# Substitutions in a minibinder against a phage tail component domain-containing protein

The target is a phage tail component domain-containing protein.

Target sequence: MIPDIKLNNISMLNLGWLRKSINFPAPQSQSNTIVVPGRNSPIRYTEALGRVSYQPRSFDISLSMLGTREKFNQMSEQIVNRFAGRLVDVILSEEPALYYVGTLEITPGYDPLTHKGQLAISSTDSDAYRYHTTETVVIQNGNGMAVLTNDFMPAVPTVTVTEETTLKWQVGTDRFIKTVSAGTWTFPELELGQGENEIEVTTGGTVTFRYREGRL

Starting binder sequence: SPTVEADIDEQDEELIWGYLYLRDGDKKDFLGSFVIAFEDGKAEDVKVNVDKDAMTESKETIMKKIKKTLKDKFGATDVTEEDFIFLNN

Predicted structure:
Amino acid sequence: MIPDIKLNNISMLNLGWLRKSINFPAPQSQSNTIVVPGRNSPIRYTEALGRVSYQPRSFDISLSMLGTREKFNQMSEQIVNRFAGRLVDVILSEEPALYYVGTLEITPGYDPLTHKGQLAISSTDSDAYRYHTTETVVIQNGNGMAVLTNDFMPAVPTVTVTEETTLKWQVGTDRFIKTVSAGTWTFPELELGQGENEIEVTTGGTVTFRYREGRL
Amino acid sequence: SPTVEADIDEQDEELIWGYLYLRDGDKKDFLGSFVIAFEDGKAEDVKVNVDKDAMTESKETIMKKIKKTLKDKFGATDVTEEDFIFLNN
């Protein structure tokens, strides 16, 4: 497979840029510590709220082309004007089902001795999670148990109902019941964990759940 | 009649990247670039970038010459029109 990278779903290979290198390190956890006078070590509370938080991810990409300075200028100006300084979805060809999100800095450079043009593309504010490129949609017609399968990132679905609907679900030992009229709703309490999440639906119509799955 | 030459820029076990040139007598002019992906020693995928401004012959003739050169030099036998990008801005 020839390596490619898509920026906002636009293939750089199809625009004439060869992907020469990438560096996408794993995200680092956020360390939360308090130094207390008179103690030998800080107090750590990284998971005090029941989950790990993560620092922004960084990444680097090097793209190359071969050609004249004039061709390089034409090609690079299109990329810079479209993406530099903007929040961009980044898909690596090796894993097309996932994307990164970050603000891009782009530095063009041309070597007239070798006729090589390069774009150095980087981000230091990328989301720690990678997201599924396809939004997950689950449709429940009428009464029944909707099963929402979720990846590692907690997700709160958008719920669209065509008629008055009652939703019942459980998170740990906590039970929740919501009755809503036709429309589109979100419920912070309806947070999907990793794996199968069951929601009991009572409706005379259709309930559509939409959520973005993700993982580190 | 001009011929197409290919020069390697970088390579490893999986990829060859390089330049394409038009040779016409003593003149050697930049034509474009190519990348070939190998799997188990066989050329399995190809992408070719052609600078439209460098072409001195029809698109079809240029593609035929490039396909021949990549086949002869690297064994890339399954190159199709979809593997070509003609750059013009």
């Amino acid at each position: 497979m020839i390596p490619d990278i898509k920026l906002n779903n636009i293939s750089m290979l199809n625009l004439g840029w060869l992907r020469k290198s990438i560096n996408f390190p794993a995200p680092q956890s956020q360390s939360n510590t308090i130094v207390v006078p008179g103690r030998n070590s800080p107090i750590r509370y990284t998971e005090a709220l029941g989950r790990v938080s993560y620092q922004p991810r960084s990444f680097d990409i090097s793209l190359s082309m071969l050609g004249t300075r004039e061709k390089f200028n034409q090609m690079s100006e299109q990329i810079v004007n479209r993406f530099a300084g903007r929040l961009v979805d980044v898909i690596l060809s090796e894993e097309p089902a996932l994307y990164y999100v970050g603000t891009l800095e782009i530095t063009p450079g041309y070597d007239p001795l070798t006729h090589k043009g390069q774009l150095a593309i980087s981000s230091t504010d990328s989301d720690a999670y990678r997201y599924h490129t396809t939004e997950t949609v689950v449709i429940q017609n009428g009464n029944g148990m909707a099963v929402l399968t979720n990846d590692f990132m907690p997700a709160v679905p958008t719920v669209t109902v065509t008629e008055e609907t009652t939703l019942k679900w459980q998170v740990g030992t906590d039970r929740f019941i919501k009755t809503v009229s036709a429309g589109t709703w979100t419920f912070p309490e309806l947070e999907l964990g990793q794996g199968e999440n069951e929601i009991e639906v009572t409706t005379g119509g259709t309930v559509t759940f939409r959520y973005r799955e993700g993982r580190l | 009649s001009p011929t197409v030459e290919a020069d390697i820029d970088e390579q490893d076990e999986e990829l060859i990247w390089g330049y394409l040139y038009l040779r016409d007598g003593d003149k050697k002019d930049f034509l474009g670039s190519f990348v070939i992906a190998f799997e188990d020693g066989k050329a399995e995928d190809v992408k070719v970038n052609v600078d439209k401004d460098a072409m001195t012959e029809s698109k079809e003739t240029i593609m035929k010459k490039i396909k021949k050169t990549l086949k002869d030099k690297f064994g890339a036998t399954d190159v199709t029109e979809e593997d070509f990008i003609f750059l013009n801005n």

All structures and effects on binding described here are computed predictions, not measurements.

## Trial 1: Val35Phe

Is the Val35Phe variant predicted to be a better binder than the starting design?

Result: No, it is predicted to be far worse. On binder strand 3, Val35 sits against target Ile2 and Leu18. Phenylalanine keeps both and reaches target Leu13, so lost contacts are not the explanation. The ring may be too bulky for this hydrophobic patch.

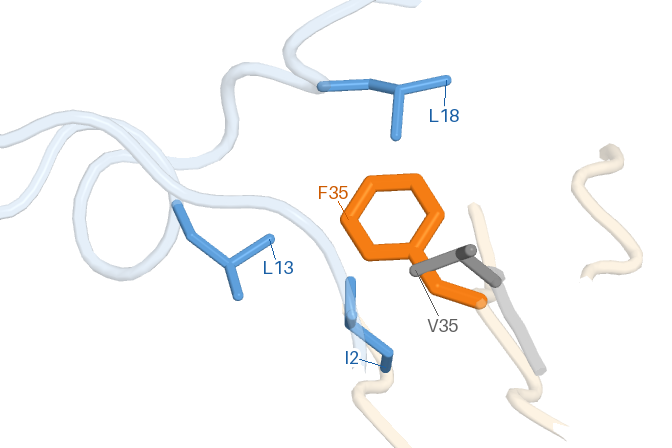
Val35Phe with target Ile2, Leu13 and Leu18, showing the old side chain in gray, the new in orange and target residues in blue. Throughout, dashed lines are the polar contacts of just the one model drawn; the discussion ignores those that don't recur across predictions.

## Trial 2: Glu10Asp and Leu87Phe

Is the variant with Glu10Asp and Leu87Phe expected to bind more strongly?

Result: No, weaker binding is predicted. On binder strand 1, Glu10 forms salt bridges with target Lys20 and Lys116, whereas the shorter aspartate only grazes Lys20. On strand 5, Phe87 keeps leucine's contacts with target Gly16 and Met75 and adds target Leu15. The lost bridges are a plausible cause, but neither substitution is tested alone.

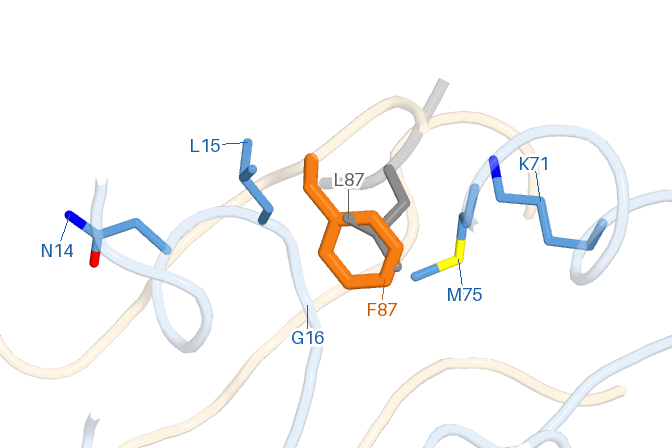
Leu87Phe with target Asn14, Leu15, Gly16, Lys71 and Met75.

## Trial 3: Asp9Glu

How does Asp9Glu alter the predicted interaction with the target?

Result: The modelled interaction is greatly enhanced, and this becomes the best design so far. On binder strand 1, Asp9 forms salt bridges with target Lys20 and Lys116. Glutamate keeps only the Lys116 bridge, but also packs against that lysine and target Leu66. Binder Tyr19 gains a hydrogen bond to the backbone of target Thr114. The added reach and packing appear to outweigh the lost bridge.

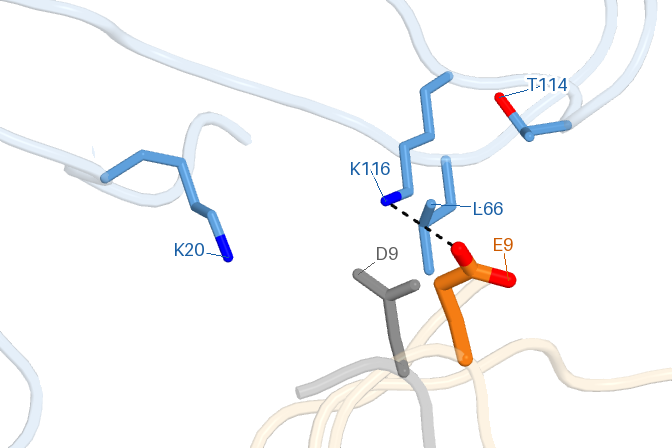
Asp9Glu with target Lys20, Leu66, Thr114 and Lys116.

## Trial 4: Leu15Val

Does Leu15Val give the target a stronger predicted partner than the best design so far?

Result: No, a much weaker one is predicted. Binder Leu15, on strand 2, just brushes target Pro3, and valine sits more firmly against it. Binder Tyr19 gains contacts too, but Glu9 leaves target Leu66 and binder Glu10 loses both salt bridges. The cost may therefore be indirect, arising on strand 1.

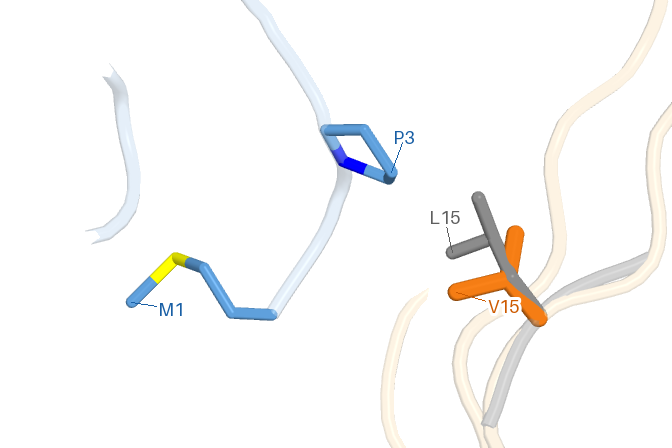
Leu15Val with target Met1 and Pro3, the old binder overlaid on the new pose.

## Trial 5: Leu15Tyr and Leu87Tyr

Do Leu15Tyr and Leu87Tyr weaken or strengthen the binder's modelled grip?

Result: They are predicted to weaken it greatly. Binder Tyr15 rests against target Pro3, but Tyr87 finds no lasting contact, whereas Leu87 packs against target Lys71 and Met75 and makes a backbone hydrogen bond to that lysine. Binder Ala37 also loses target Met1. The loss at position 87 may matter most, though the two effects cannot be separated.

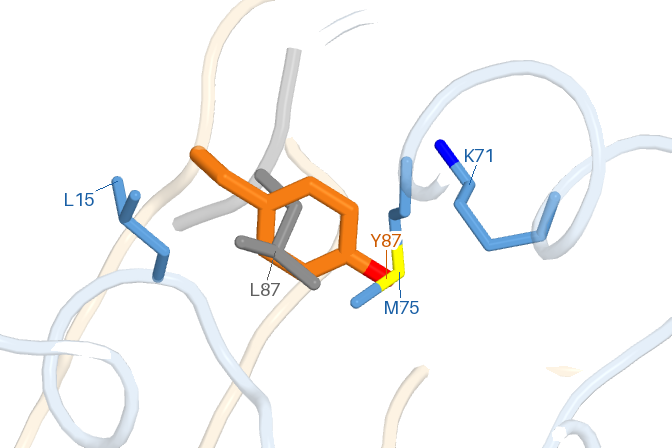
Leu87Tyr with target Leu15, Lys71 and Met75.

## Trial 6: Ser33Ile

Could Ser33Ile boost the binder's predicted affinity?

Result: No, predicted binding falls sharply. On binder strand 3, Ser33 lies against target Leu66, while isoleucine only skims target Gly16 and Leu66. Binder Tyr19 loses its hydrogen bond, and binder Asp51 and Leu87 lose packing against target Lys71 and Met75, respectively. A larger, branched side chain may hold the surfaces apart.

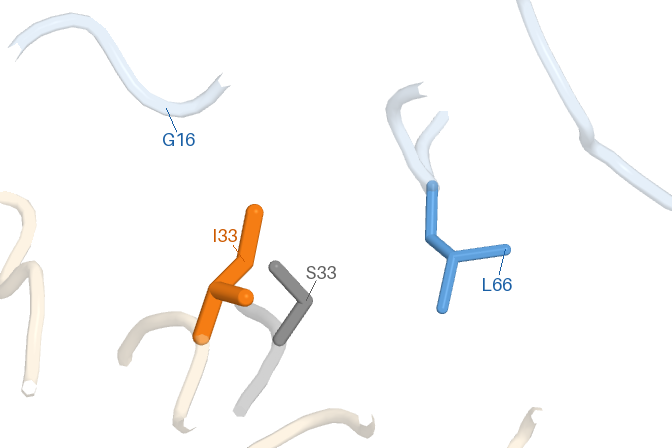
Ser33Ile with target Gly16 and Leu66.

## Trial 7: Tyr19Glu

Is the Tyr19Glu variant predicted to be the better binder?

Result: No, it is predicted to be comparable and is not kept. On binder strand 2, glutamate retains tyrosine's contact with target Leu66 but lacks its hydrogen bond to the backbone of target Thr114. That bond seems dispensable by itself.

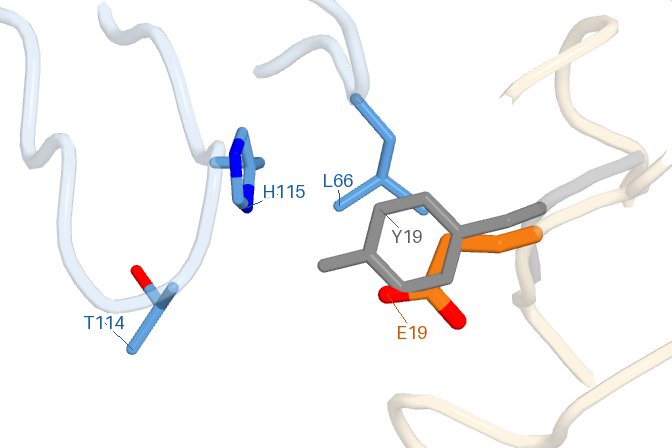
Tyr19Glu with target Leu66, Thr114 and His115.

## Trial 8: Tyr19Met and Asn49Leu

Is the variant with Tyr19Met and Asn49Leu expected to be a stronger binder?

Result: No, it is predicted to bind about as well, and neither substitution is kept. Binder Met19 touches target Leu66 and His115 but gives up the hydrogen bond to target Thr114. On strand 4, Leu49 keeps asparagine's contact with target Gly16 and adds target Met75. The extra hydrophobic contact brings no evident net benefit.

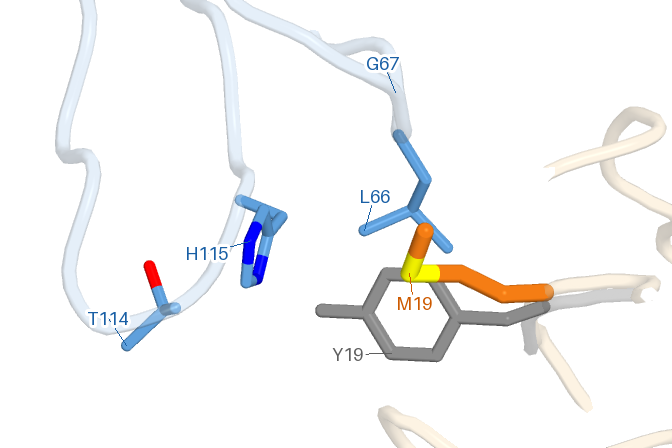
Tyr19Met with target Leu66, Gly67, Thr114 and His115.

## Trial 9: Asn89Gln

What does Asn89Gln do to the modelled interaction?

Result: The predicted interaction is essentially unaltered, so asparagine stays. Asn89, at the binder's C-terminus, hydrogen-bonds to target Lys71. The longer glutamine makes only glancing contact with target Lys71 and Gln74, suggesting that this terminal bond contributes little.

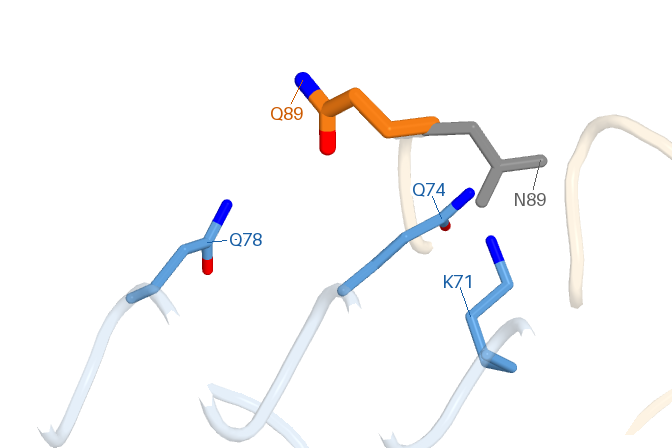
Asn89Gln with target Lys71, Gln74 and Gln78.

## Trial 10: Val35Ile and Asn89Met

Would Val35Ile and Asn89Met make a stronger predicted partner than the best design so far?

Result: No, a weaker one is predicted. Binder Ile35 keeps target Ile2 and adds Leu18. Binder Met89 trades the hydrogen bond for packing against target Lys71 and Met75, and binder Asp53 gains a salt bridge to that lysine. These contacts do not explain the decline, though extra bulk at position 35 would fit trial 1.

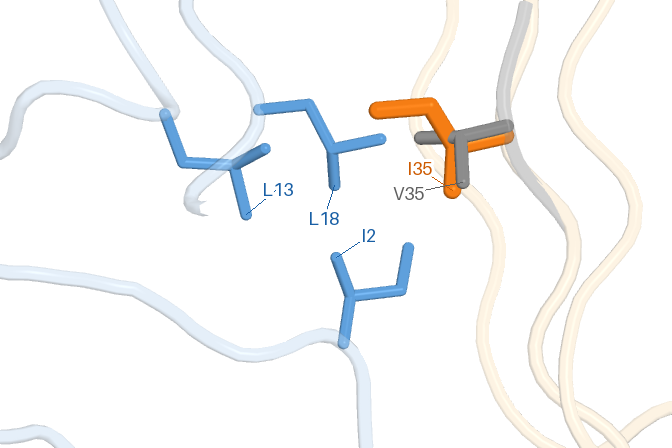
Val35Ile with target Ile2, Leu13 and Leu18.

## Trial 11: Val35Trp and Asp45Ile

Do Val35Trp and Asp45Ile loosen or tighten the predicted grip?

Result: They are predicted to loosen it greatly. Binder Val35 and Asp45, the latter on strand 4, both touch target Ile2, and the aspartate also hydrogen-bonds to its backbone. The variant cannot be placed reliably on the target, so its contacts are unknown. Crowding by tryptophan and the loss of a hydrogen-bonding side chain are both possible causes.

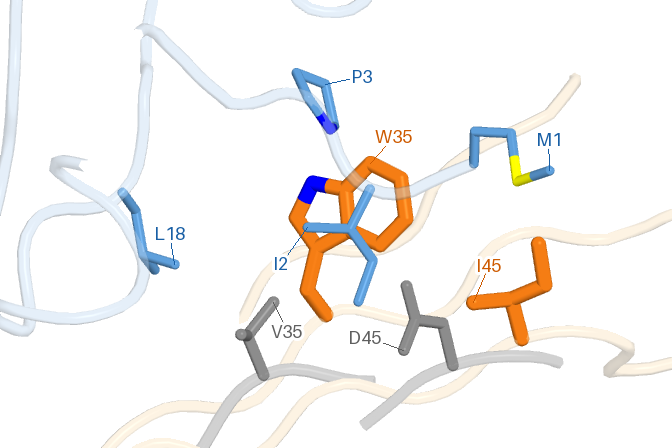
Val35Trp and Asp45Ile with target Met1, Ile2, Pro3 and Leu18.

## Trial 12: Tyr19Arg and Lys52Glu

Could Tyr19Arg and Lys52Glu raise the expected affinity?

Result: Yes, predicted binding improves, and both join Asp9Glu in the best design so far. Binder Arg19 keeps tyrosine's contact with target Leu66 and its bond to the Thr114 backbone, and adds one to the backbone of target His115. Arginine's long stem and multiple donors plausibly suit a leucine beside exposed carbonyls. Binder loop position 52 has no stable target contact before or after, but its charge reversal could still contribute.

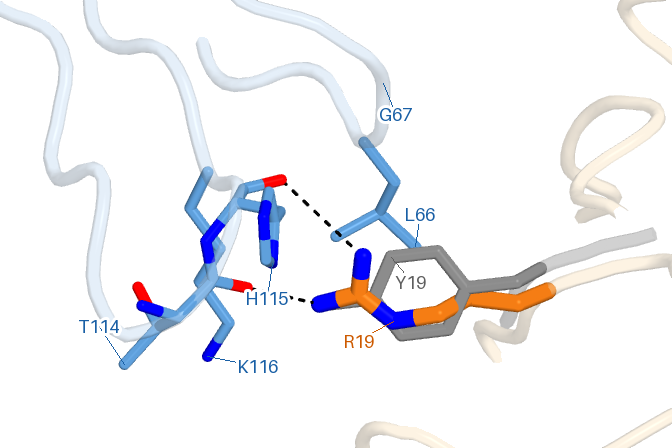
Tyr19Arg with target Leu66, Gly67, Thr114, His115 and Lys116.

## Trial 13: Val35Asp and Ala37Glu

Is the variant with Val35Asp and Ala37Glu predicted to bind better?

Result: No, it is predicted to be far worse. On binder strand 3, Val35 and Ala37 together cover target Met1 and Ile2. The variant docks differently, with both acids meeting target His115 and Asp35 also touching target Leu66. The cost of burying charges probably drives them off the hydrophobic patch.

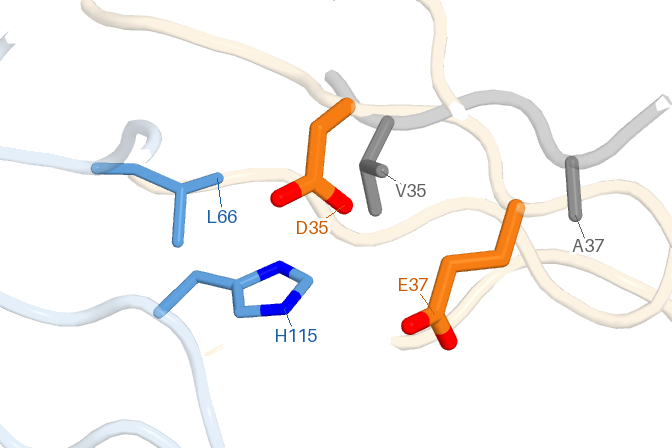
Val35Asp and Ala37Glu with target Leu66 and His115, the old binder overlaid on the new pose.

## Trial 14: Ile85Thr

Is the Ile85Thr variant modelled as a stronger binder?

Result: No, it is expected to bind about as well, and isoleucine stays. On binder strand 5, Ile85 leans against target Asn14, while threonine hydrogen-bonds to that residue's backbone. One kind of contact appears to stand in for the other.

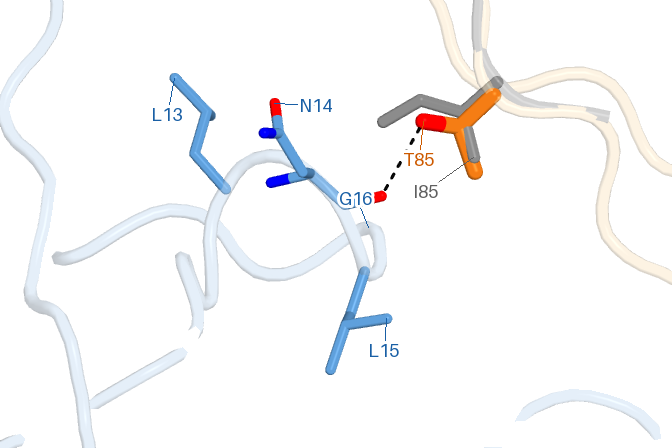
Ile85Thr with target Leu13, Asn14, Leu15 and Gly16.

## Trial 15: Thr3Ser and Lys59Pro

How do Thr3Ser and Lys59Pro affect the computed interaction?

Result: Predicted binding is about the same, and neither is kept. Binder positions 3, on strand 1, and 59, on helix 1, make no persistent target contact in either form, which probably explains the tolerance. Binder Leu87 stops packing against target Lys71 at no apparent cost.

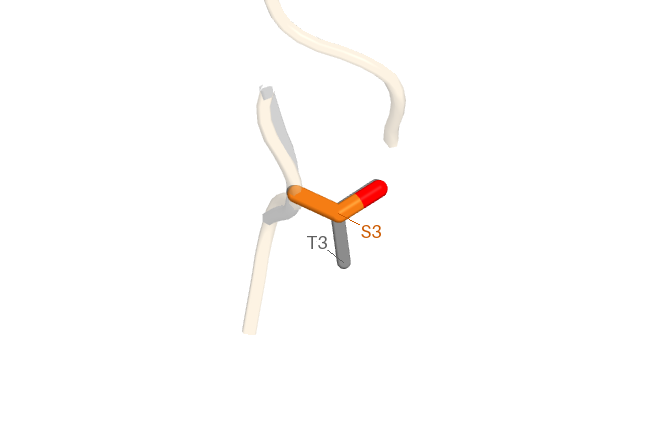
Thr3Ser, with no target residue near enough to draw.

## Trial 16: Glu9Phe and Trp17Tyr

Do Glu9Phe and Trp17Tyr give the target a stronger predicted partner?

Result: No, an equivalent one is predicted, and the pair is not kept. Binder Phe9 cannot form a salt bridge, but still lies against target Leu66 and Lys116 and adds Thr114. On binder strand 2, Trp17 spans target Leu18, Lys20, Ser64, Met65 and Leu66. Tyrosine covers less but hydrogen-bonds to target Ser64 and the Met65 backbone. Binder Glu10 also loses its bridge to target Lys116, so gains and losses may cancel.

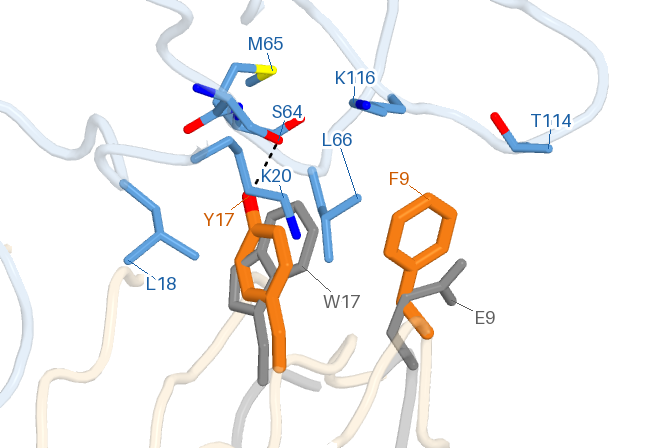
Trp17Tyr and Glu9Phe with target Leu18, Lys20, Ser64, Met65, Leu66, Thr114 and Lys116.

## Trial 17: Trp17Tyr and Ser33Glu

Do Trp17Tyr and Ser33Glu weaken or strengthen the modelled grip?

Result: They are predicted to weaken it greatly. Binder Glu33 keeps serine's contact with target Leu66, bonds to its backbone and reaches target Met65. However, the binder shifts, leaving its Tyr17 without a steady partner and its Glu9 detached from target Leu66 and Lys116. Since Tyr17 is tolerated in trial 16 and Ser33Ile is costly alone, the larger residue at position 33 is the likelier cause.

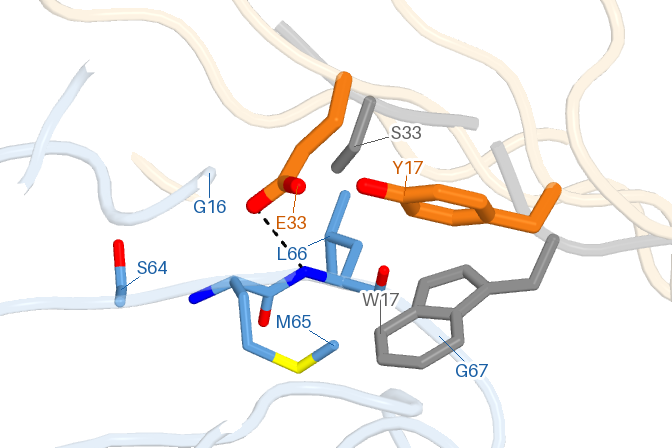
Trp17Tyr and Ser33Glu with target Gly16, Ser64, Met65, Leu66 and Gly67, the old binder overlaid on the new pose.

## Which design is best overall?

The design from trial 12, carrying Asp9Glu, Tyr19Arg and Lys52Glu, is predicted to bind far better than the starting design, with a confidently modelled interface.

Final binder sequence: SPTVEADIEEQDEELIWGRLYLRDGDKKDFLGSFVIAFEDGKAEDVKVNVDEDAMTESKETIMKKIKKTLKDKFGATDVTEEDFIFLNN

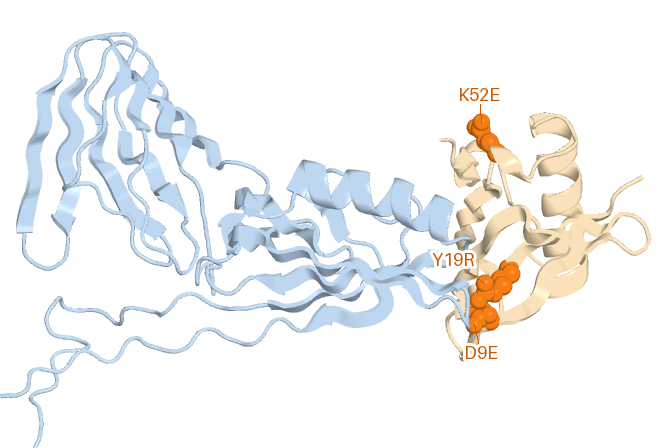
The whole final complex, with the target in pale blue, the binder in pale orange and the substituted side chains as orange spheres.

## What does this target want from a binder?

Around target Leu66, Lys20 and Lys116, the predictions favor reach. Binder position 9 does best with a side chain long enough to meet target Leu66, and Asp9Glu is the only substitution that improves the design on its own. Binder Glu10 bridges both lysines, and an aromatic residue at position 17 covers the neighboring strands. Position 19 accepts several long side chains, with arginine, tested only alongside Lys52Glu, faring best.

On binder strand 3, the predictions favor small residues: Ser33 against target Leu66, and nonpolar Val35 and Ala37 against the target's N-terminus. They also favor keeping leucine at binder positions 15 and 87, while threonine at 85 and glutamine at 89 are tolerated.

They argue against bulk at binder positions 33 and 35 and against valine at 15. On the less direct evidence of paired substitutions, they also disfavor acids at 35 and 37, a shorter acid at 10 and aromatic rings at 87.